# Fitting a minibinder to a DNA repair protein

How do you grip a surface that is part oily, part charged and largely made of loops? Burying nonpolar atoms usually helps proteins associate, but every polar group that loses its water needs a new partner. Our site on 6-O-methylguanine DNA methyltransferase from Corynebacterium poses this problem, with prolines and leucines set among glycines and charged residues.

Target sequence: MSEPEDVAQHVLNIAALIPPGNVSTYGEVGKAAGVGPRQVGSIMRQWGSRVSWWRVIKADGTSHDFDRAQAHWEAEGIPLRGKAVRMDLCGLDHKDLGNIAKQ

Starting 93-residue minibinder: MPKVLELVEKLTKETKEEVLPKLSEEERKKGEKLVKKIEKILKEVKKRGKPTKEEVMEAFHAAIKLIIRAGDPELEEKLPELAKEYLKWLREQ

Folding the sequences together gives this model.
Amino acid sequence: MSEPEDVAQHVLNIAALIPPGNVSTYGEVGKAAGVGPRQVGSIMRQWGSRVSWWRVIKADGTSHDFDRAQAHWEAEGIPLRGKAVRMDLCGLDHKDLGNIAKQ
Amino acid sequence: MPKVLELVEKLTKETKEEVLPKLSEEERKKGEKLVKKIEKILKEVKKRGKPTKEEVMEAFHAAIKLIIRAGDPELEEKLPELAKEYLKWLREQ
């Protein structure tokens, strides 16, 4: 199995640091990693299964794979309003992600 | 009070007293806003004697943000225990 490139690994490391019960977005992860949201999306499609992919979602709080994400969200107590995550409660922005990434 | 909220209270007090005063004014004010939210929830829970699910969820998420924004490695080491207690409490509901 191949390994992710340095940029992809950086994105995956940031995603992996999101605490259970919390989420962020492709855009905010991208800001924290220094790449655009489309590149984050590409990286997550290719490598996301290695990390907590359900914690990285669209800006409106939705996931393109709602059925699989819903089970993870429920298990972690991630709050929903309809089919969207309540981003006001559990959304982390790029500054939050930057603080977590500092070790 | 359930253990998750006891831990929230302990970590919030430690952050408020030991870490927030050392931060820049901008970051300190953000942390104080979260502290006030958590303290309000805990006060209402103590008055009523039992938390609602919404109160536990709000206090937990505010505490996570508070600890992350404080940036203190010792407090950050406690995030897994806080998350574990939250999930444990949630399953018991």

Each round mutates the best design so far, called the template. All structures and binding effects here are computed, not measured in a laboratory.

## Round 1: M57W/L87H

The binder's M57, on helix 3, rests against target P79, while L87, on helix 4, meets target E76. For M57W/L87H, we'd expect weaker binding than the template's.

No reliable bound arrangement emerges. Tryptophan may be too bulky beside the proline, or histidine may replace leucine poorly, but the effects can't be separated. The starting design remains the template.

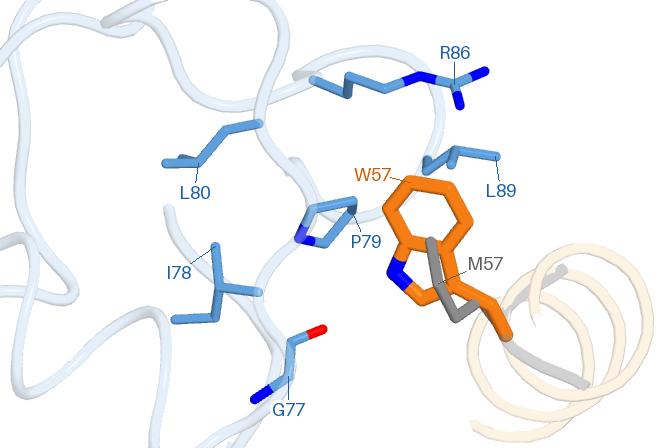
M57W overlaid on the template's pose near target P79, R86 and L89, with the old side chain gray, the new one orange and target residues blue. Only one of the repeated predictions is pictured each time, with dashes for its possible hydrogen bonds; a bond that most other predictions lack is treated as absent in the text.

## Round 2: H61Y/I64F

On binder helix 3, H61 hydrogen-bonds to the backbone of target G21 and lies against target P79, L89 and C90. The binder's I64 only grazes target P19 and N22. H61Y/I64F likely favors complex formation, and by a large predicted margin.

Y61 keeps histidine's contacts and also presses on target G21, while F64 settles against target P19 and N22. Elsewhere, binder M57 and R91 gain contacts, while K65, A83 and Y86 lose some. The larger rings plausibly fill the interface better, though neither is tested alone. Both carry forward.

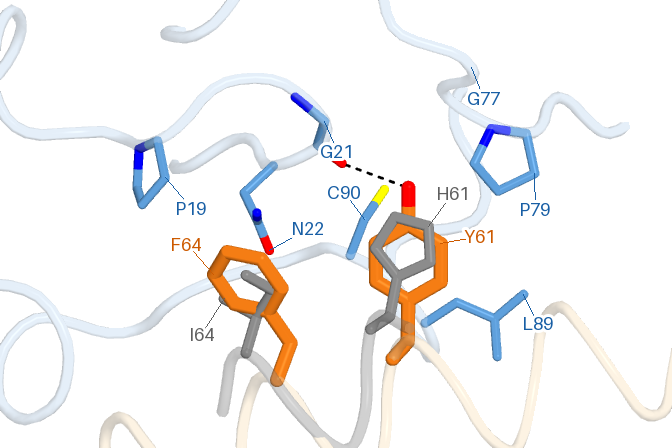
H61Y/I64F with target P19, G21, N22, P79, L89 and C90.

## Round 3: E44K/M57T

E44, on binder helix 2, has no lasting target contact, and M57 now touches target P79 and L89. With E44K/M57T, predicted binding moves upward.

T57 keeps the proline contact and gives up the leucine, while K44 stays out of the interface. A compact side chain may fit better at 57, or the charge reversal may suit this rather acidic site, but the contacts don't settle it. This becomes the template.

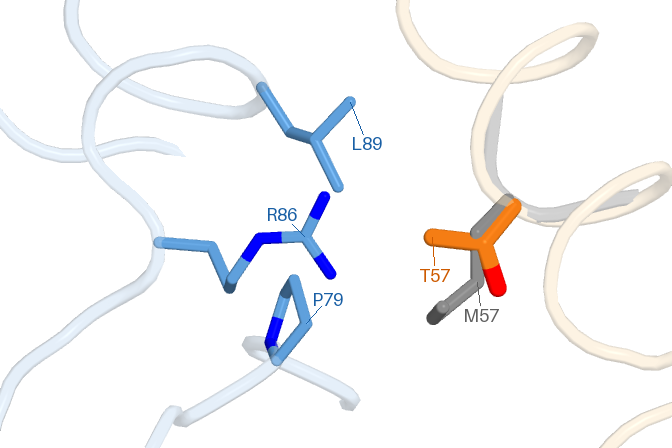
M57T beside target P79, R86 and L89.

## Round 4: E58L/R69E

On binder helix 3, E58 brushes target L89, and R69 forms a salt bridge with target D96. E58L/R69E seems to diminish predicted affinity sharply.

The variant has no dependable pose to inspect. Glutamate at 69 would face an aspartate, so repulsion is a reasonable suspect, although E58L may contribute. Neither mutation is kept.

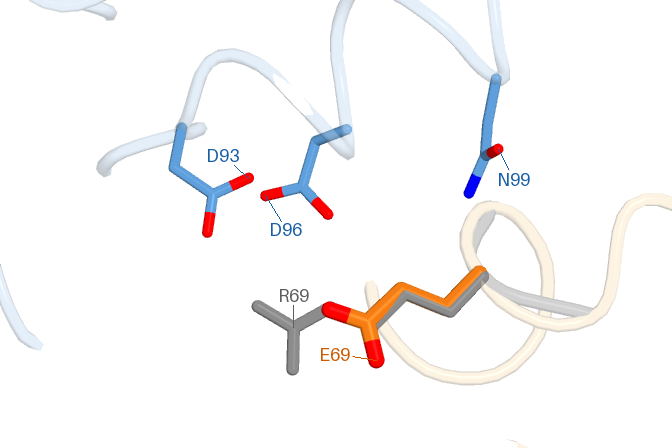
R69E overlaid on the template's pose near target D93, D96 and N99.

## Round 5: I68Y

I68, on binder helix 3, nestles against target L92, D96 and I100. We'd expect the I68Y variant to bind far more weakly than the template.

Y68 keeps target I100 and reaches P19, but loses L92 and D96. Binder K65 regains a backbone hydrogen bond to target D88. The long, polar-tipped ring probably fits poorly in a space that suits isoleucine, so I68 stays.

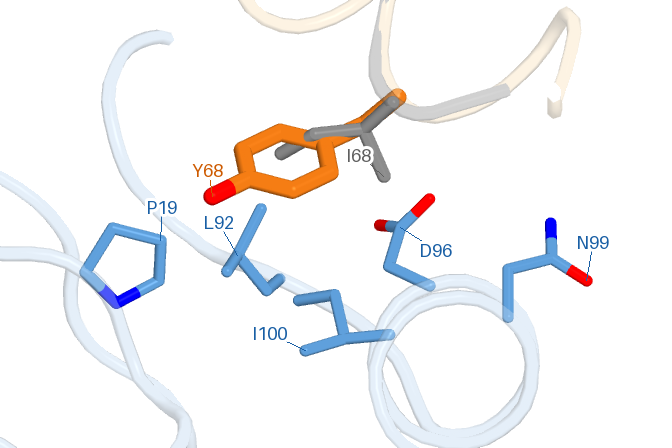
I68Y among target P19, L92, D96 and I100.

## Round 6: A83Y

A83, on binder helix 4, makes no consistent target contact in the template. The prediction is that A83Y likely favors complex formation.

Y83 lies against target P20, G21 and E76 and hydrogen-bonds to that glutamate's backbone. Binder Y86 and L90 also gain contacts with target G77. Tyrosine appears to span a gap that alanine cannot, perhaps seating the rest of the helix. It joins the template.

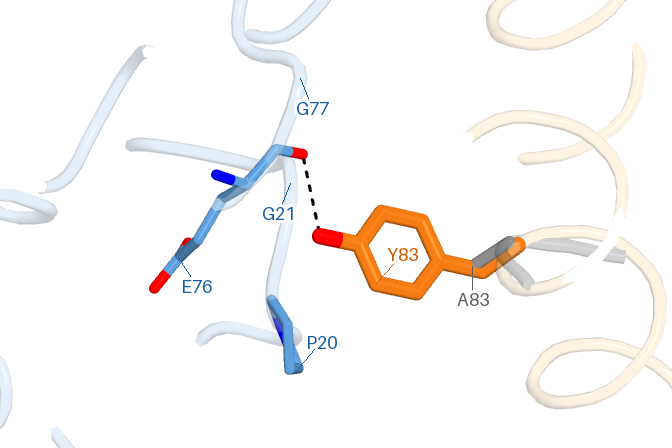
A83Y with target P20, G21, E76 and G77.

## Round 7: K65W

K65, on binder helix 3, now donates hydrogen bonds to the backbone of target D88, L89 and G91. For K65W, the direction of predicted binding is steeply downward.

No convincing complex is found. Lysine's flexible chain and charged tip can serve a cluster of carbonyl oxygens, which a rigid indole ring presumably cannot. The template keeps K65.

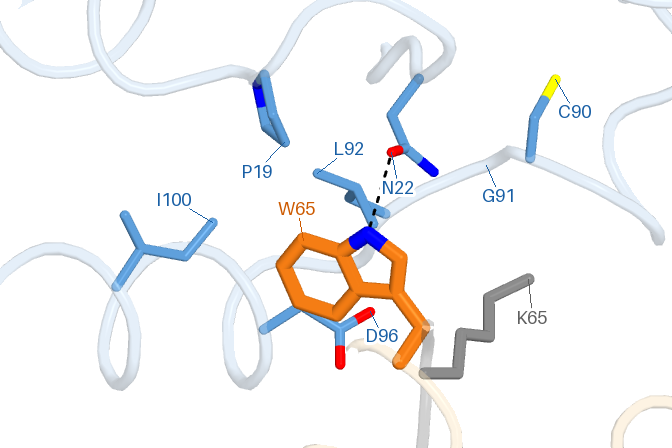
K65W near target C90, G91, L92 and D96.

## Round 8: K65L

Leucine now replaces the same backbone-binding lysine. In the model, K65L likely disfavors complex formation, and strongly.

L65 only skims target L92 and D96. Binder Y61 gains a hydrogen bond to target G77, while L90 loses its contact there. Since leucine is much smaller than tryptophan, the shared problem is probably the missing ammonium group more than bulk. The template is unchanged.

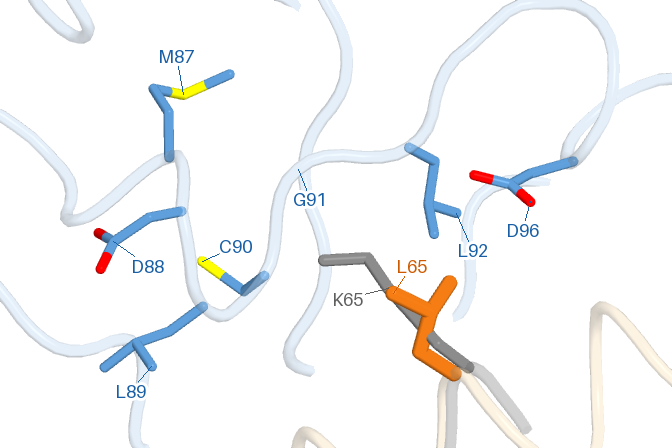
K65L with target D88, L89, G91, L92 and D96.

## Round 9: F64N/Y83H

Binder F64 leans on target P19, and Y83 spans target P20, G21 and E76. F64N/Y83H seems to leave predicted affinity intact.

N64 hydrogen-bonds to target N22. H83 loses target G21 but keeps P20 and E76, including the backbone hydrogen bond. Histidine may do enough of tyrosine's job, and new contacts with target N99 and Q103 may offset losses elsewhere. The template stands.

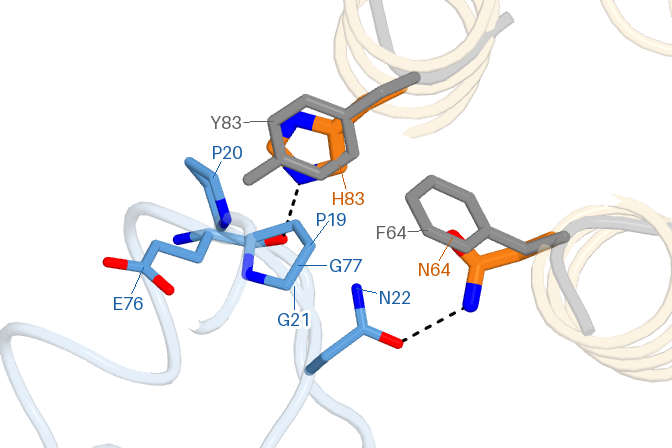
F64N/Y83H with target P19, P20, G21, N22 and E76.

## Round 10: T57R/I68H

Binder T57 sits on target P79, and I68 against target D96 and I100. For T57R/I68H, we'd expect much weaker binding than the template's.

The binder can't be placed with confidence. A polar ring at 68 may repeat the trouble seen with tyrosine, and arginine may be too long for 57, but the blame can't be divided. Both are dropped.

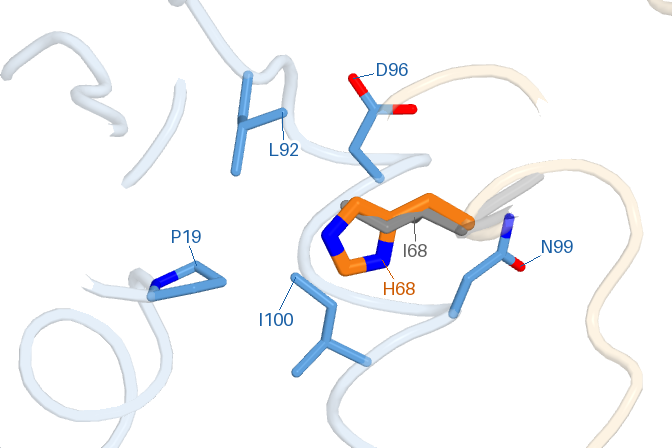
I68H overlaid on the template's pose near target L92, D96 and I100.

## Round 11: F64S/E76L

Binder F64 covers target P19, and the binder's own E76, on helix 4, touches target Q103. F64S/E76L likely leaves modelled complex formation about where it was.

S64 makes no lasting contact, and L76 still meets target Q103. Binder E58 gains a salt bridge to target R86, while packing at target G77 is lost. Together with round 9, this suggests the ring at 64 is dispensable. Neither mutation carries forward.

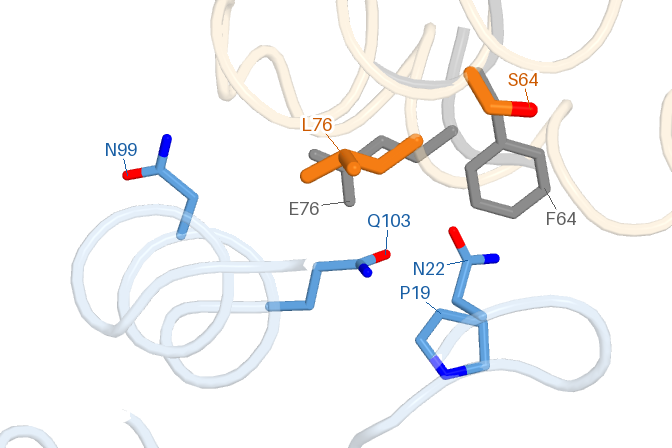
F64S/E76L with target P19, N22, N99 and Q103.

## Round 12: T57I/P73D

Binder T57 contacts target P79, while P73, on helix 4, just reaches target Q103. With T57I/P73D, predicted binding shows no clear movement.

I57 holds the same proline, so threonine's hydroxyl looks unnecessary. D73 hydrogen-bonds to target Q103, a bond that may do little more than replace one with water. The template stays.

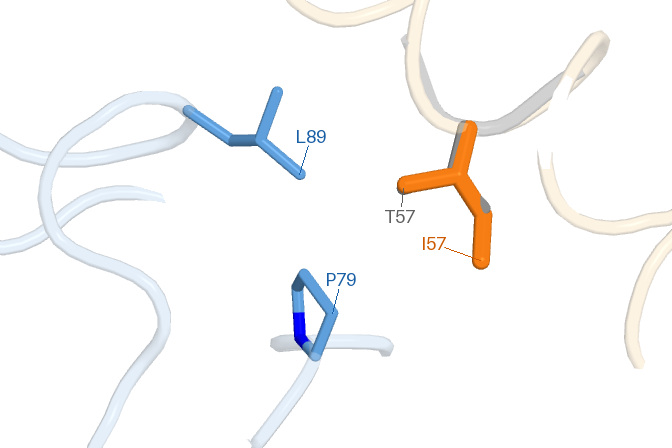
T57I beside target P79 and L89.

## Round 13: Y61I/K65I

Both binder residues hydrogen-bond to the target's backbone, Y61 at G21 and K65 at D88, L89 and G91. Y61I/K65I seems to diminish computed affinity greatly.

No trustworthy pose results. Isoleucine's side chain can make none of those bonds, which is the likely cause. Replacing K65 alone is already costly, so the share due to Y61I is unknown. Both are set aside.

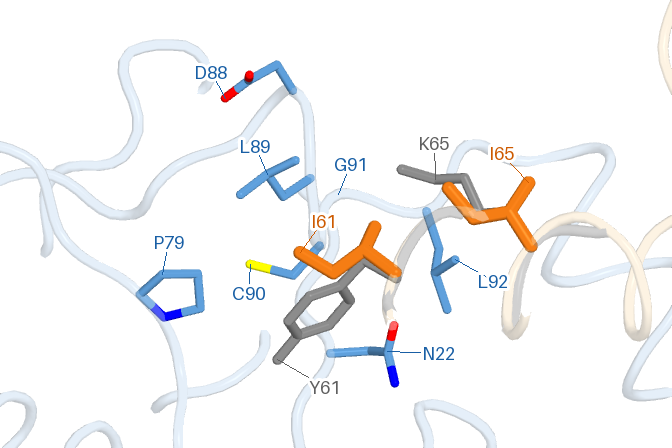
Y61I/K65I overlaid on the template's pose near target P79, D88, L89, C90 and G91.

## Round 14: K30Q/R91N

K30, on binder helix 2, lies near the similarly charged target K95. R91, on helix 4, hydrogen-bonds to the backbone of target A75. We'd expect K30Q/R91N to bind on par with the template.

Neither new residue holds a target contact. Both old interactions may be minor, or relief from repulsion may balance the lost bond. We keep the template.

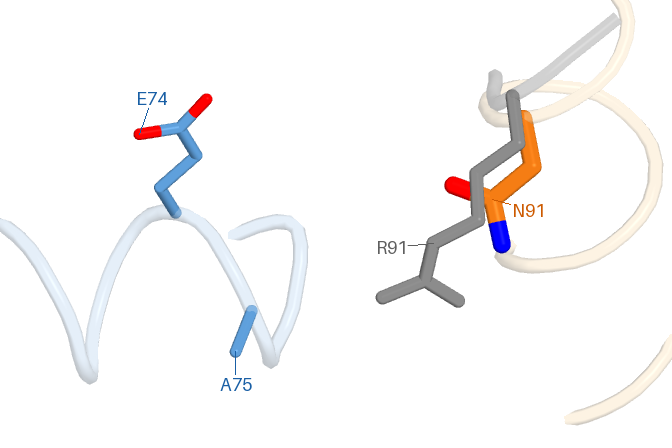
R91N near target E74 and A75.

## Round 15: K30E/L75M

Binder K30, near target K95, now has its charge reversed, and methionine replaces L75, a helix 4 residue with no regular target partner. K30E/L75M is predicted to leave complex formation essentially unaffected.

Neither E30 nor M75 engages the target, though binder I68 gains a backbone hydrogen bond to target N99. No steady salt bridge appears at 30, suggesting that its charge matters little. Neither mutation is adopted.

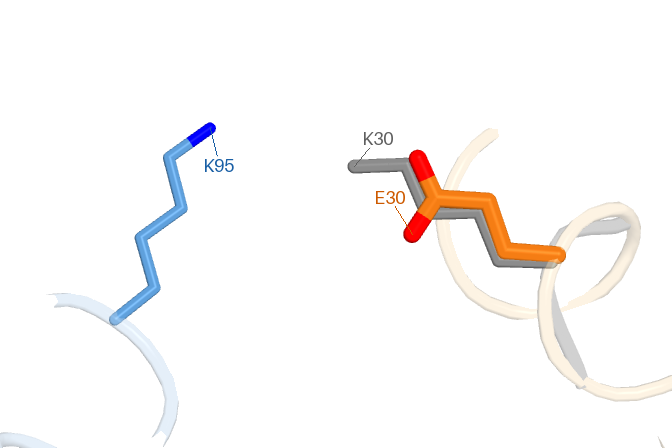
K30E and target K95.

## Round 16: L90F

L90, on binder helix 4, rests on target G77. For L90F, predicted binding stays about level.

F90 keeps that contact and adds target E74. The extra surface may be too exposed to count for much, and the template retains leucine.

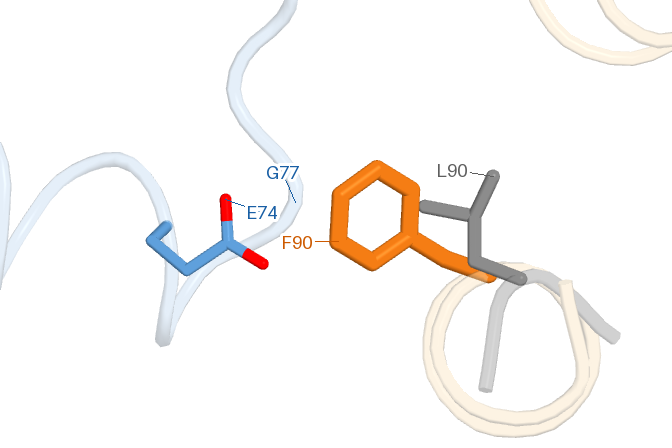
L90F with target E74 and G77.

## The final design: E44K/M57T/H61Y/I64F/A83Y

The best design is the template from round 6, which is predicted to bind far better than the start.

Final sequence: MPKVLELVEKLTKETKEEVLPKLSEEERKKGEKLVKKIEKILKKVKKRGKPTKEEVTEAFYAAFKLIIRAGDPELEEKLPELYKEYLKWLREQ

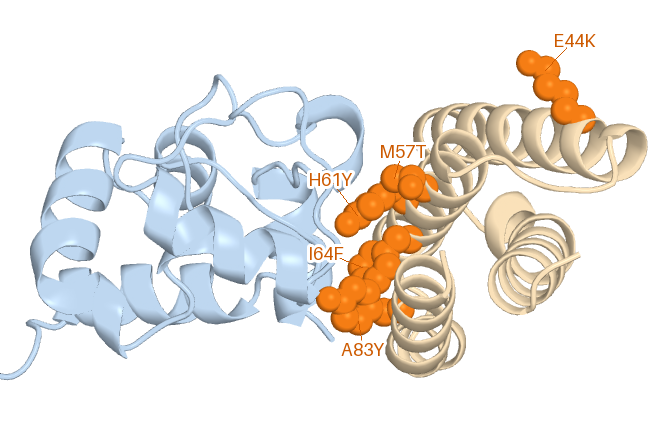
The final complex, with the target pale blue, the binder pale orange and the side chains that differ from the start as orange spheres.

## What this target wants

The predictions favor side chains that pack against the target while hydrogen-bonding to its backbone. On binder helix 3, that means tyrosine at 61, reaching target G21, and lysine at 65, serving the backbone of target D88, L89 and G91. Beside them, the favored designs keep isoleucine at 68 against target I100 and arginine at 69 opposite target D96. On helix 4, position 83 does well with a ring that can hydrogen-bond to the backbone of target E76: tyrosine, or apparently histidine.

A compact, branched residue appears to suit binder position 57. Positions 30, 64, 73, 75, 76, 90 and 91 tolerate the replacements tried, mostly in pairs.

The predictions argue most directly against a hydrophobic replacement for K65 or a polar ring at 68. On the less certain evidence of paired mutations, they also discourage tryptophan or arginine at 57 and a negative charge at 69.